A tryptophan in a loop just ahead of the active-site cysteines is the landmark of this target, a thioredoxin from Pythium. The site around it includes a cluster of glutamates and a stretch rich in aromatic residues. The binder is a helical minibinder of 66 residues. None of these designs has been made or assayed, so every structure and outcome is computed.

Target sequence: MIHVTSDEQFKSAIAAADKFTIASFSAPWCGSCKMIKSKVEKLGEELADKSSLLKLDAEELEELFEELEVESFPHFRVYKNGELLGEYTGANFPHFRVYKNGELLGEYTGAKFEKVEEFIRGIVA

Starting binder: SEAFRRFMLELFSSGENIEEAKRAGYTLEASERARRWYERMGNTFMTELLAEIVELQEAYERRKAQ

Structure prediction before any mutation:
């Protein structure tokens, strides 16, 4: 796993021809990013023979996120040889139950790790 | 979307939901940081929604403190 701190580091990493580059875009205020963090890191370890996992933080790399048009999190992209092969955006909030007057009205589902895993493995396979 | 806006505002309309959101990391501070982010990005919809959410979270904290 590589913590990206500059535009140049990001651009160099996605140019790799011998491995996929998995870019994980997040922000410190993103609750669903926190909920899936450990599982994403473990997946990156499992795929390390085929890929490199990059972690990018919106508050550290504001201009790069603007340039890439990444504003919602968690967000994932897979690159190889400088080419964007796919991208996936989950919802910003974890799974919530909504109540009114003590009664459960419904549920909202944010980013699910299983969907992230399916996306990544579908490309890196 | 308007359905997403309604859902989010309903989520933050009661103390039960606000406390559950806090346990999931969606605190008042997180909402303020997200609002500033979307404002920087020029996303008016999210900026206005988060401003409403912050107002609801602040009102709840004031009631709780009484």
């Amino acid at each position: 796993m590589i913590h990206v701190t500059s535009d140049e580091q990001f651009k160099s990493a996605i140019a790799a021809a011998d491995k996929f580059t998995i870019a994980s875009f997040s922000a410190p205020w993103c609750g669903s990013c926190k909920m899936i963090k450990s599982k994403v890191e473990k997946l990156g370890e499992e795929l390390a023979d085929k890929s490199s996992l990059l972690k990018l933080d919106a508050e550290e790399l504001e201009e790069l996120f603007e340039e890439l048009e990444v504003e919602s999190f968690p967000h994932f992209r897979v690159y190889k040889n400088g080419e964007l092969l796919g991208e996936y955006t989950g919802a910003n909030f974890p799974h919530f139950r909504v109540y009114k007057n003590g009664e459960l009205l419904g549920e909202y589902t944010g980013a699910k790790f299983e969907k992230v895993e399916e996306f990544i493995r579908g490309i890196v396979a | 979307s308007e359905a997403f806006r309604r859902f989010m505002l309903e989520l933050f309309s009661s103390g039960e939901n606000i406390e559950e959101a806090k346990r999931a990391g969606y605190t008042l501070e997180a909402s303020e940081r997200a609002r500033r982010w979307y404002e920087r990005m020029g996303n008016t919809f999210m900026t206005e929604l988060l401003a409403e959410i912050v107002e609801l979270q602040e009102a709840y904290e004031r009631r709780k403190a009484q």

The binder's third helix lies against the target's Trp29 and reaches its Glu59, Glu62, Glu66 and Glu71. The first two helices and the loop residue Tyr26 cover the target's Phe93, Pro94 and Phe96. Each design mutates the baseline, meaning the best binder so far, and is compared with it. Mutations always refer to the binder.

## Design 1

E16N, A24T and A30K together are predicted to be very harmful, leaving no reliable binding pose. In the baseline, the binder's Glu16 only grazes the target, Ala24 rests on the target's Pro94 and Phe96, and Ala30 on its Trp29. Larger side chains may crowd those rings, though no mutation is isolated. The starting binder remains the baseline.

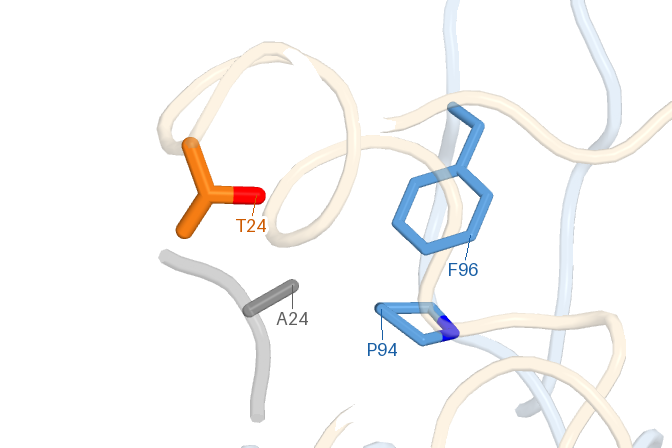
A24T beside the target's Pro94 and Phe96, overlaid on the baseline pose, with the old side chain gray, the new one orange and target residues blue. Dashes in these pictures mark polar contacts in a single prediction; the description keeps to bonds found in a majority of the models.

## Design 2

With A30G and Y38L, the modelled interface deteriorates sharply and the pose becomes uncertain. Both original residues lie in the third helix and touch the target's Trp29. Glycine removes a methyl group and tends to destabilize helices, while leucine lacks tyrosine's flat ring, so the pair plausibly loosens the hold on that tryptophan. Neither is kept.

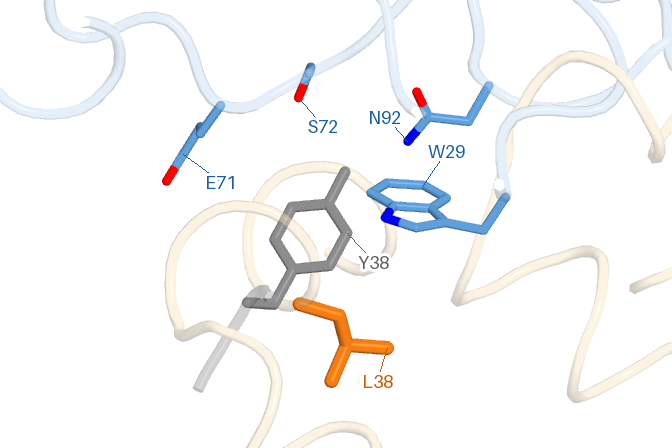
Y38L, overlaid on the baseline pose, near the target's Trp29 and Glu71.

## Design 3

The predicted effect of E16R and R33Q is strongly negative, with no dependable pose. The binder's Arg33 had lain against the target's Pro28 and Trp29 and formed a salt bridge with its Glu59, which neutral glutamine cannot do. E16R reverses a charge at the edge of the interface. Their effects cannot be separated, and the baseline stands.

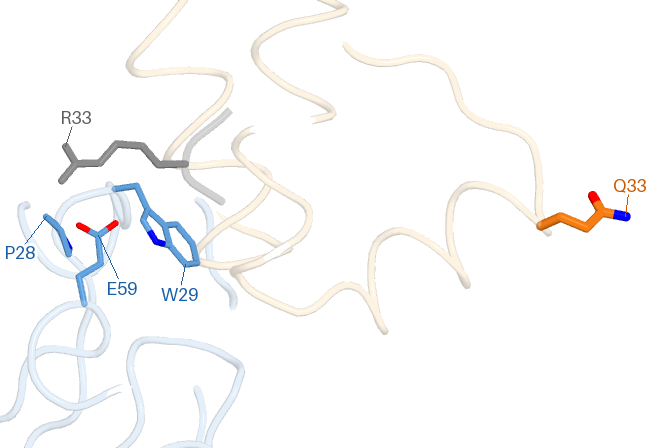
R33Q, overlaid on the baseline pose, with the target's Pro28, Trp29 and Glu59.

## Design 4

Y26W with A34G is predicted to be harmful. The binder's Tyr26 had hydrogen-bonded to the target backbone at Gly31, Ser32 and Asn92 while contacting Gly31, Phe93, Pro94 and Phe96. Tryptophan keeps only the phenylalanines, perhaps because it is too broad to sit as tyrosine does. In the third helix, Gly34 hardly reaches the target's Trp29, and Tyr38 loses contact with it. Both mutations are dropped.

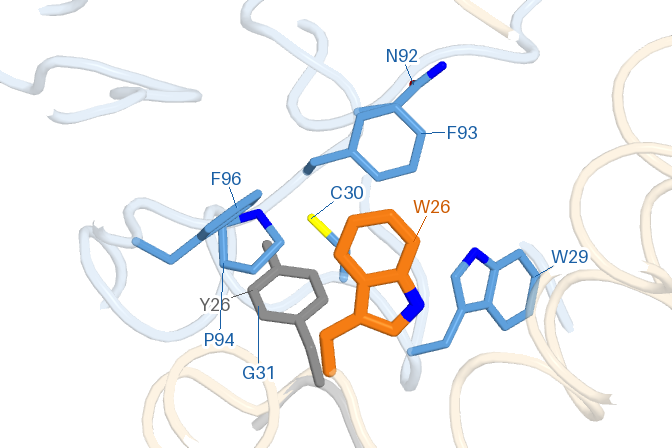
Y26W among the target's Gly31, Asn92, Phe93, Pro94 and Phe96.

## Design 5

E10L, R33K and Y38F make the modelled interface deteriorate severely, and no trustworthy pose emerges. The binder's Glu10, in the first helix, had touched the target's Leu105, while Arg33 and Tyr38 met its Trp29. Lysine preserves the charge and phenylalanine the ring, so the old contacts do not readily explain so large a loss. The baseline is unchanged.

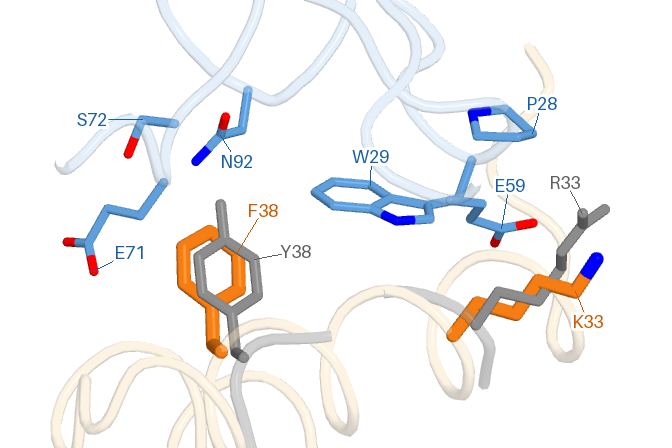
R33K and Y38F around the target's Trp29, Glu59 and Glu71.

## Design 6

Combining E16Y, E20A and A21L in the second helix is predicted to be highly harmful, and the binder finds no convincing placement. Both glutamates were marginal to the interface, whereas Ala21 sat directly against the target's Phe96. Leucine may be too large there, although the other mutations could contribute. None is retained.

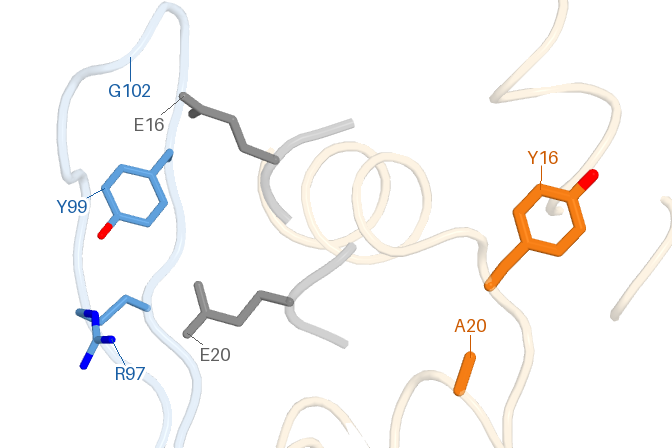
E20A and E16Y, overlaid on the baseline pose, near the target's Arg97, Tyr99 and Gly102.

## Design 7

For E10K, W37L and R40N, the predicted effect is heavily negative, with the pose left unresolved. The binder's Trp37 had spanned the target's Trp29, Ala58, Glu62, Phe65, Glu71 and Phe73, and hydrogen-bonded to the Glu71 backbone. Leucine offers less surface and no side-chain donor. Asparagine cannot replace Arg40's salt bridges to the target's Glu62 and Glu66, and E10K reverses a charge beside its Leu105. Any of these could matter, and all are discarded.

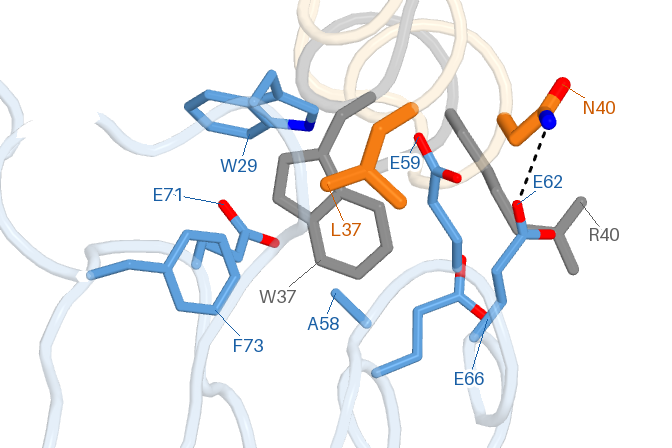
W37L and R40N facing the target's Trp29, Glu62, Glu66 and Phe73.

## Design 8

The modelled interface deteriorates with E20Y, Y26L and Y38Q. The binder's Tyr20 gains contact with the target's Phe96, and Gln38 trades packing on Trp29 for a hydrogen bond to the target's Glu71 backbone. Leu26, like tryptophan before it, reaches the target's Phe93 and Phe96 but loses Gly31, Pro94 and the backbone hydrogen bonds. The gains apparently fail to cover the losses, and the baseline stays.

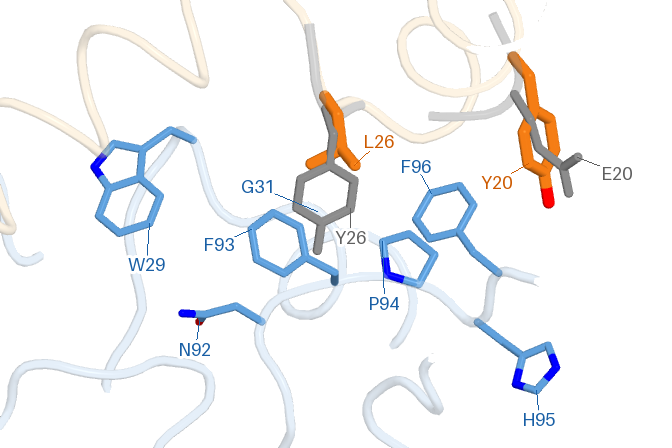
Y26L and E20Y beside the target's Phe93, Pro94, His95 and Phe96.

## Design 9

N17D, Y26F and R40Y are predicted to be harmless, scarcely changing the result. The binder's Asp17 loses asparagine's hydrogen bond to the target's Tyr99 backbone. Tyr40 replaces arginine's salt bridges with packing on the target's Glu62 and Glu66 and a hydrogen bond to the latter. Phe26 gives up tyrosine's hydrogen bonds but still covers the target's Phe93, Pro94 and Phe96, suggesting that ring fit matters more than the hydroxyl. With no clear gain, the baseline is retained.

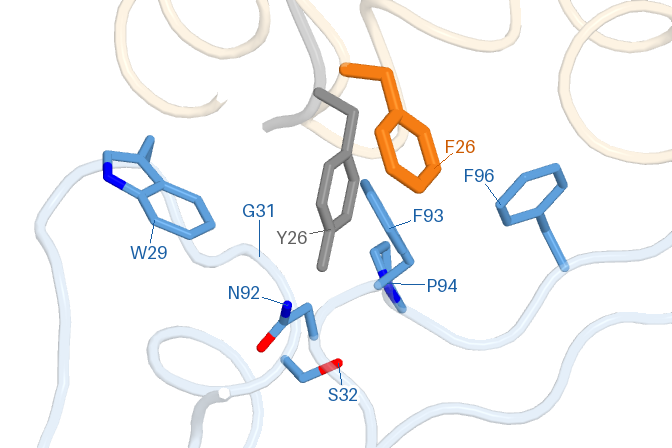
Y26F with the target's Gly31, Ser32, Phe93, Pro94 and Phe96.

## Design 10

F4Y, Y26K and A34V have a negative predicted effect. The pose shifts, with the binder's residue 4 moving from the target's Tyr108 to its Phe93. Val34 still meets the target's Trp29, but Ala30 no longer does. Lys26 merely brushes the target's Gly31 and Pro94, and a flexible, charged chain is probably a poor substitute for a ring here. These mutations are set aside.

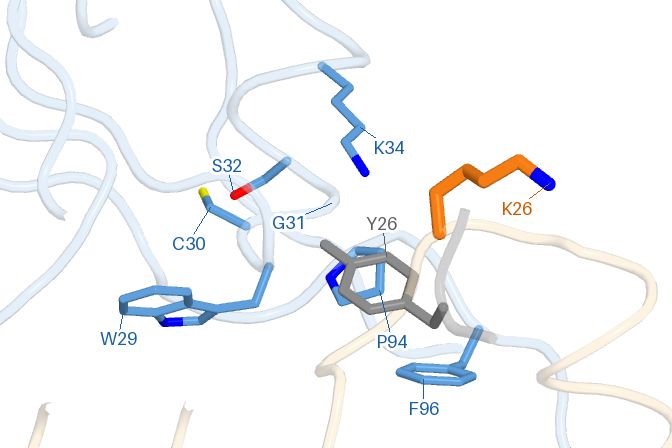
Y26K near the target's Gly31, Ser32, Pro94 and Phe96.

## Design 11

With E20Q, A24E and M41R, the modelled interface improves. Where alanine touched the target's Pro94 and Phe96, the binder's Glu24 lies along Met35, Pro94 and His95 and hydrogen-bonds to the His95 backbone. Arg41, in the third helix, keeps methionine's packing on the target's Glu66 and adds a salt bridge to its Glu71. Gln20 remains peripheral. The new polar contacts plausibly outweigh the backbone hydrogen bonds lost by the binder's Asn17 and Tyr26. This becomes the baseline.

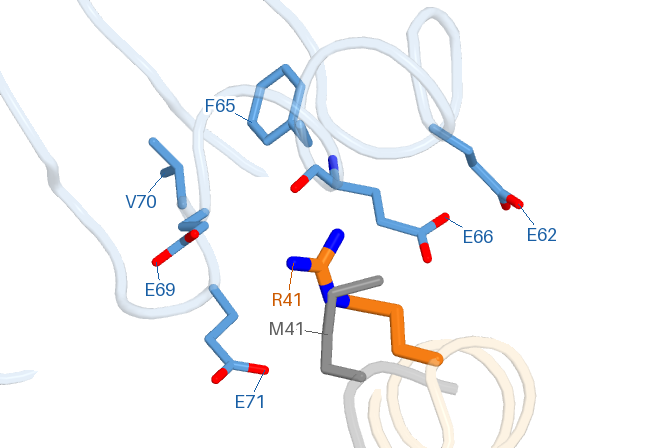
M41R among the target's Glu62, Phe65, Glu66 and Glu71.

## Design 12

M8Y and L11I, both in the first helix, are predicted to be helpful. Methionine touched the target's Phe93, and Tyr8 extends this to Asn92. Leucine touched only the target's Phe96, whereas Ile11 also reaches Phe93 and Pro94. The binder's Phe7 gains contact with Phe96 too. Fuller coverage of this nonpolar patch is a likely explanation, and both mutations join the baseline.

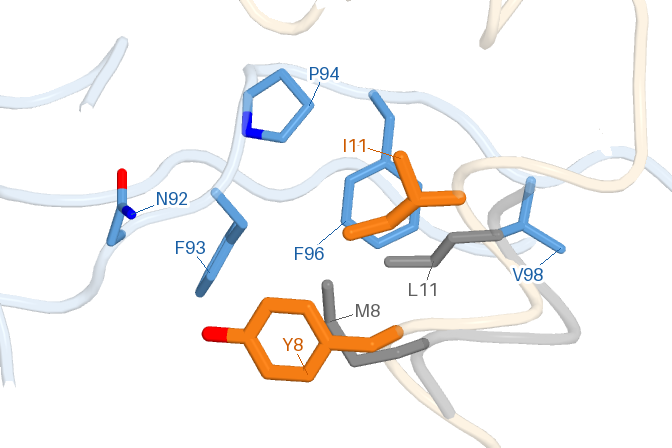
L11I and M8Y against the target's Asn92, Phe93, Pro94 and Phe96.

## Design 13

Under E24P, S31A and R41M, the modelled interface deteriorates badly. The pose moves, and the binder's Pro24 keeps none of glutamate's contacts; proline may also distort the second helix. Met41 still touches the target's Glu66 and Glu71 but loses the salt bridge and a hydrogen bond to the Phe65 backbone. The binder's residue 31 has no stable contact before or after. The design largely undoes earlier polar gains and is not kept.

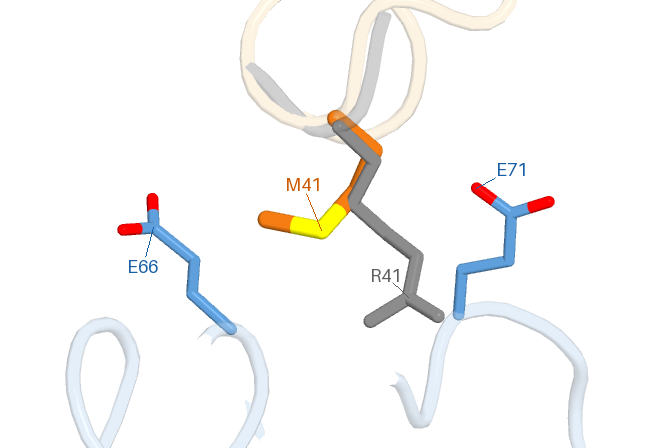
R41M beside the target's Glu66 and Glu71, with the old binder overlaid on the new pose.

## Design 14

The predicted effect of E32R, R33Q and N43R is positive. In the loop after the third helix, Asn43 had hydrogen-bonded to the target's Glu71, and Arg43 now forms salt bridges with Glu66 and Glu71. Gln33 stays on the target's Trp29 but releases Glu59, which the binder's Arg40 takes up. Arg32 has no steady partner, though it makes the binder more positive overall, which may suit this acidic region. R33Q also appeared in Design 3, so its effect may depend on its companions. All three enter the baseline.

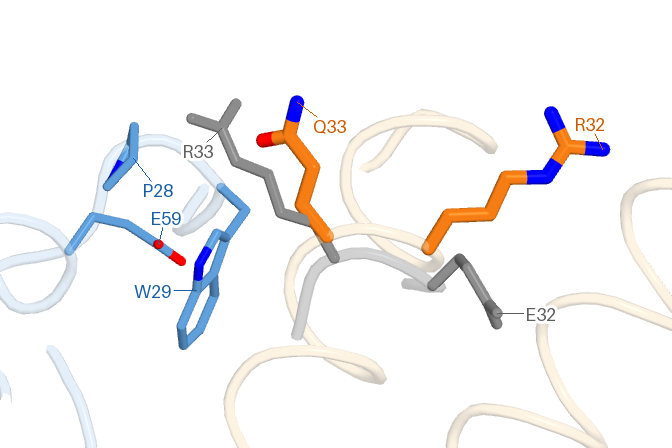
R33Q and E32R with the target's Pro28, Trp29 and Glu59.

## Design 15

I11W and E24W are predicted to be severely harmful. The binder's Trp11 leaves the target's Phe93 and Pro94 for Phe96, Arg97 and Val98. Trp24 still packs on the target's Met35 and Pro94 but lacks glutamate's hydrogen bond to the His95 backbone. The binder's Glu16 also loses a salt bridge with the target's Arg97. Added bulk seems to disturb the surrounding fit, and the baseline holds.

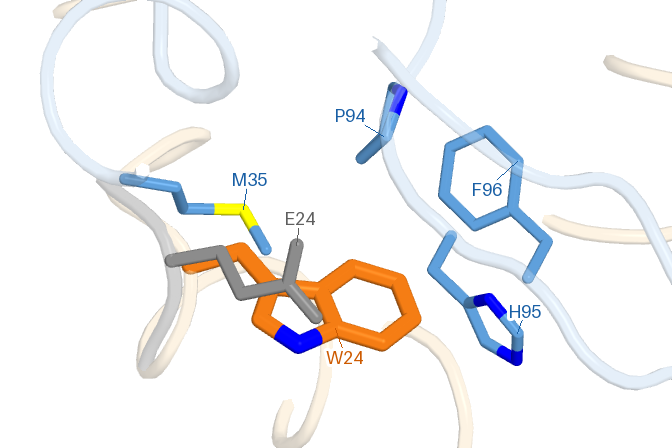
E24W beside the target's Met35, Pro94, His95 and Phe96.

## Design 16

E10L, I11F and E24D have a strongly negative predicted effect. The binder's Leu10 keeps the target's Val98 but loses Phe96. Phe11, much like tryptophan, abandons the target's Phe93 and Pro94. Asp24 preserves glutamate's charge and packing, yet is apparently too short to hydrogen-bond to the target's His95 backbone. None is carried forward.

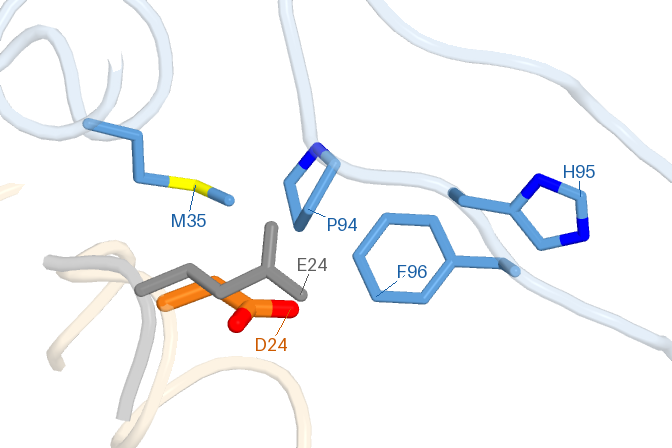
E24D with the target's Met35, Pro94, His95 and Phe96.

## What the target wants

The best binder is Design 14, carrying M8Y, L11I, E20Q, A24E, E32R, R33Q, M41R and N43R. Its interface is confidently modelled and predicted to be far better than the starting one.

Final binder: SEAFRRFYLEIFSSGENIEQAKREGYTLEASRQARRWYERRGRTFMTELLAEIVELQEAYERRKAQ

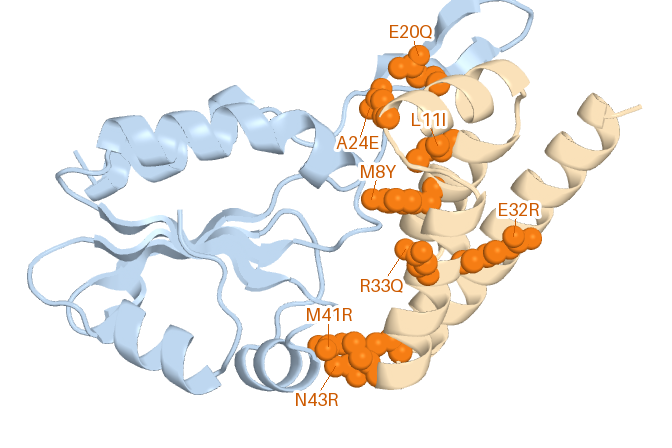
The final complex, with the target pale blue, the binder pale orange and side chains that differ from the start as orange spheres.

Because mutations came in groups, preferences at single positions are inferences. Around the target's Trp29, the predictions favor keeping the binder's Trp37 and Tyr38, with alanines at 30 and 34. Facing the target's Glu59, Glu62, Glu66 and Glu71, they favor arginines at binder positions 40, 41 and 43, although tyrosine at 40 appears tolerable.

Over the target's Phe93, Pro94 and Phe96, the predictions favor the binder's Phe7, Tyr8, a compact Ile11, a small Ala21, and tyrosine or phenylalanine at 26. Binder position 24 does best with glutamate, which can reach the target's His95 backbone.

They argue against large rings at binder position 11, against proline, tryptophan or aspartate at 24, against tryptophan, leucine or lysine at 26, and against thinning the packing around the target's Trp29.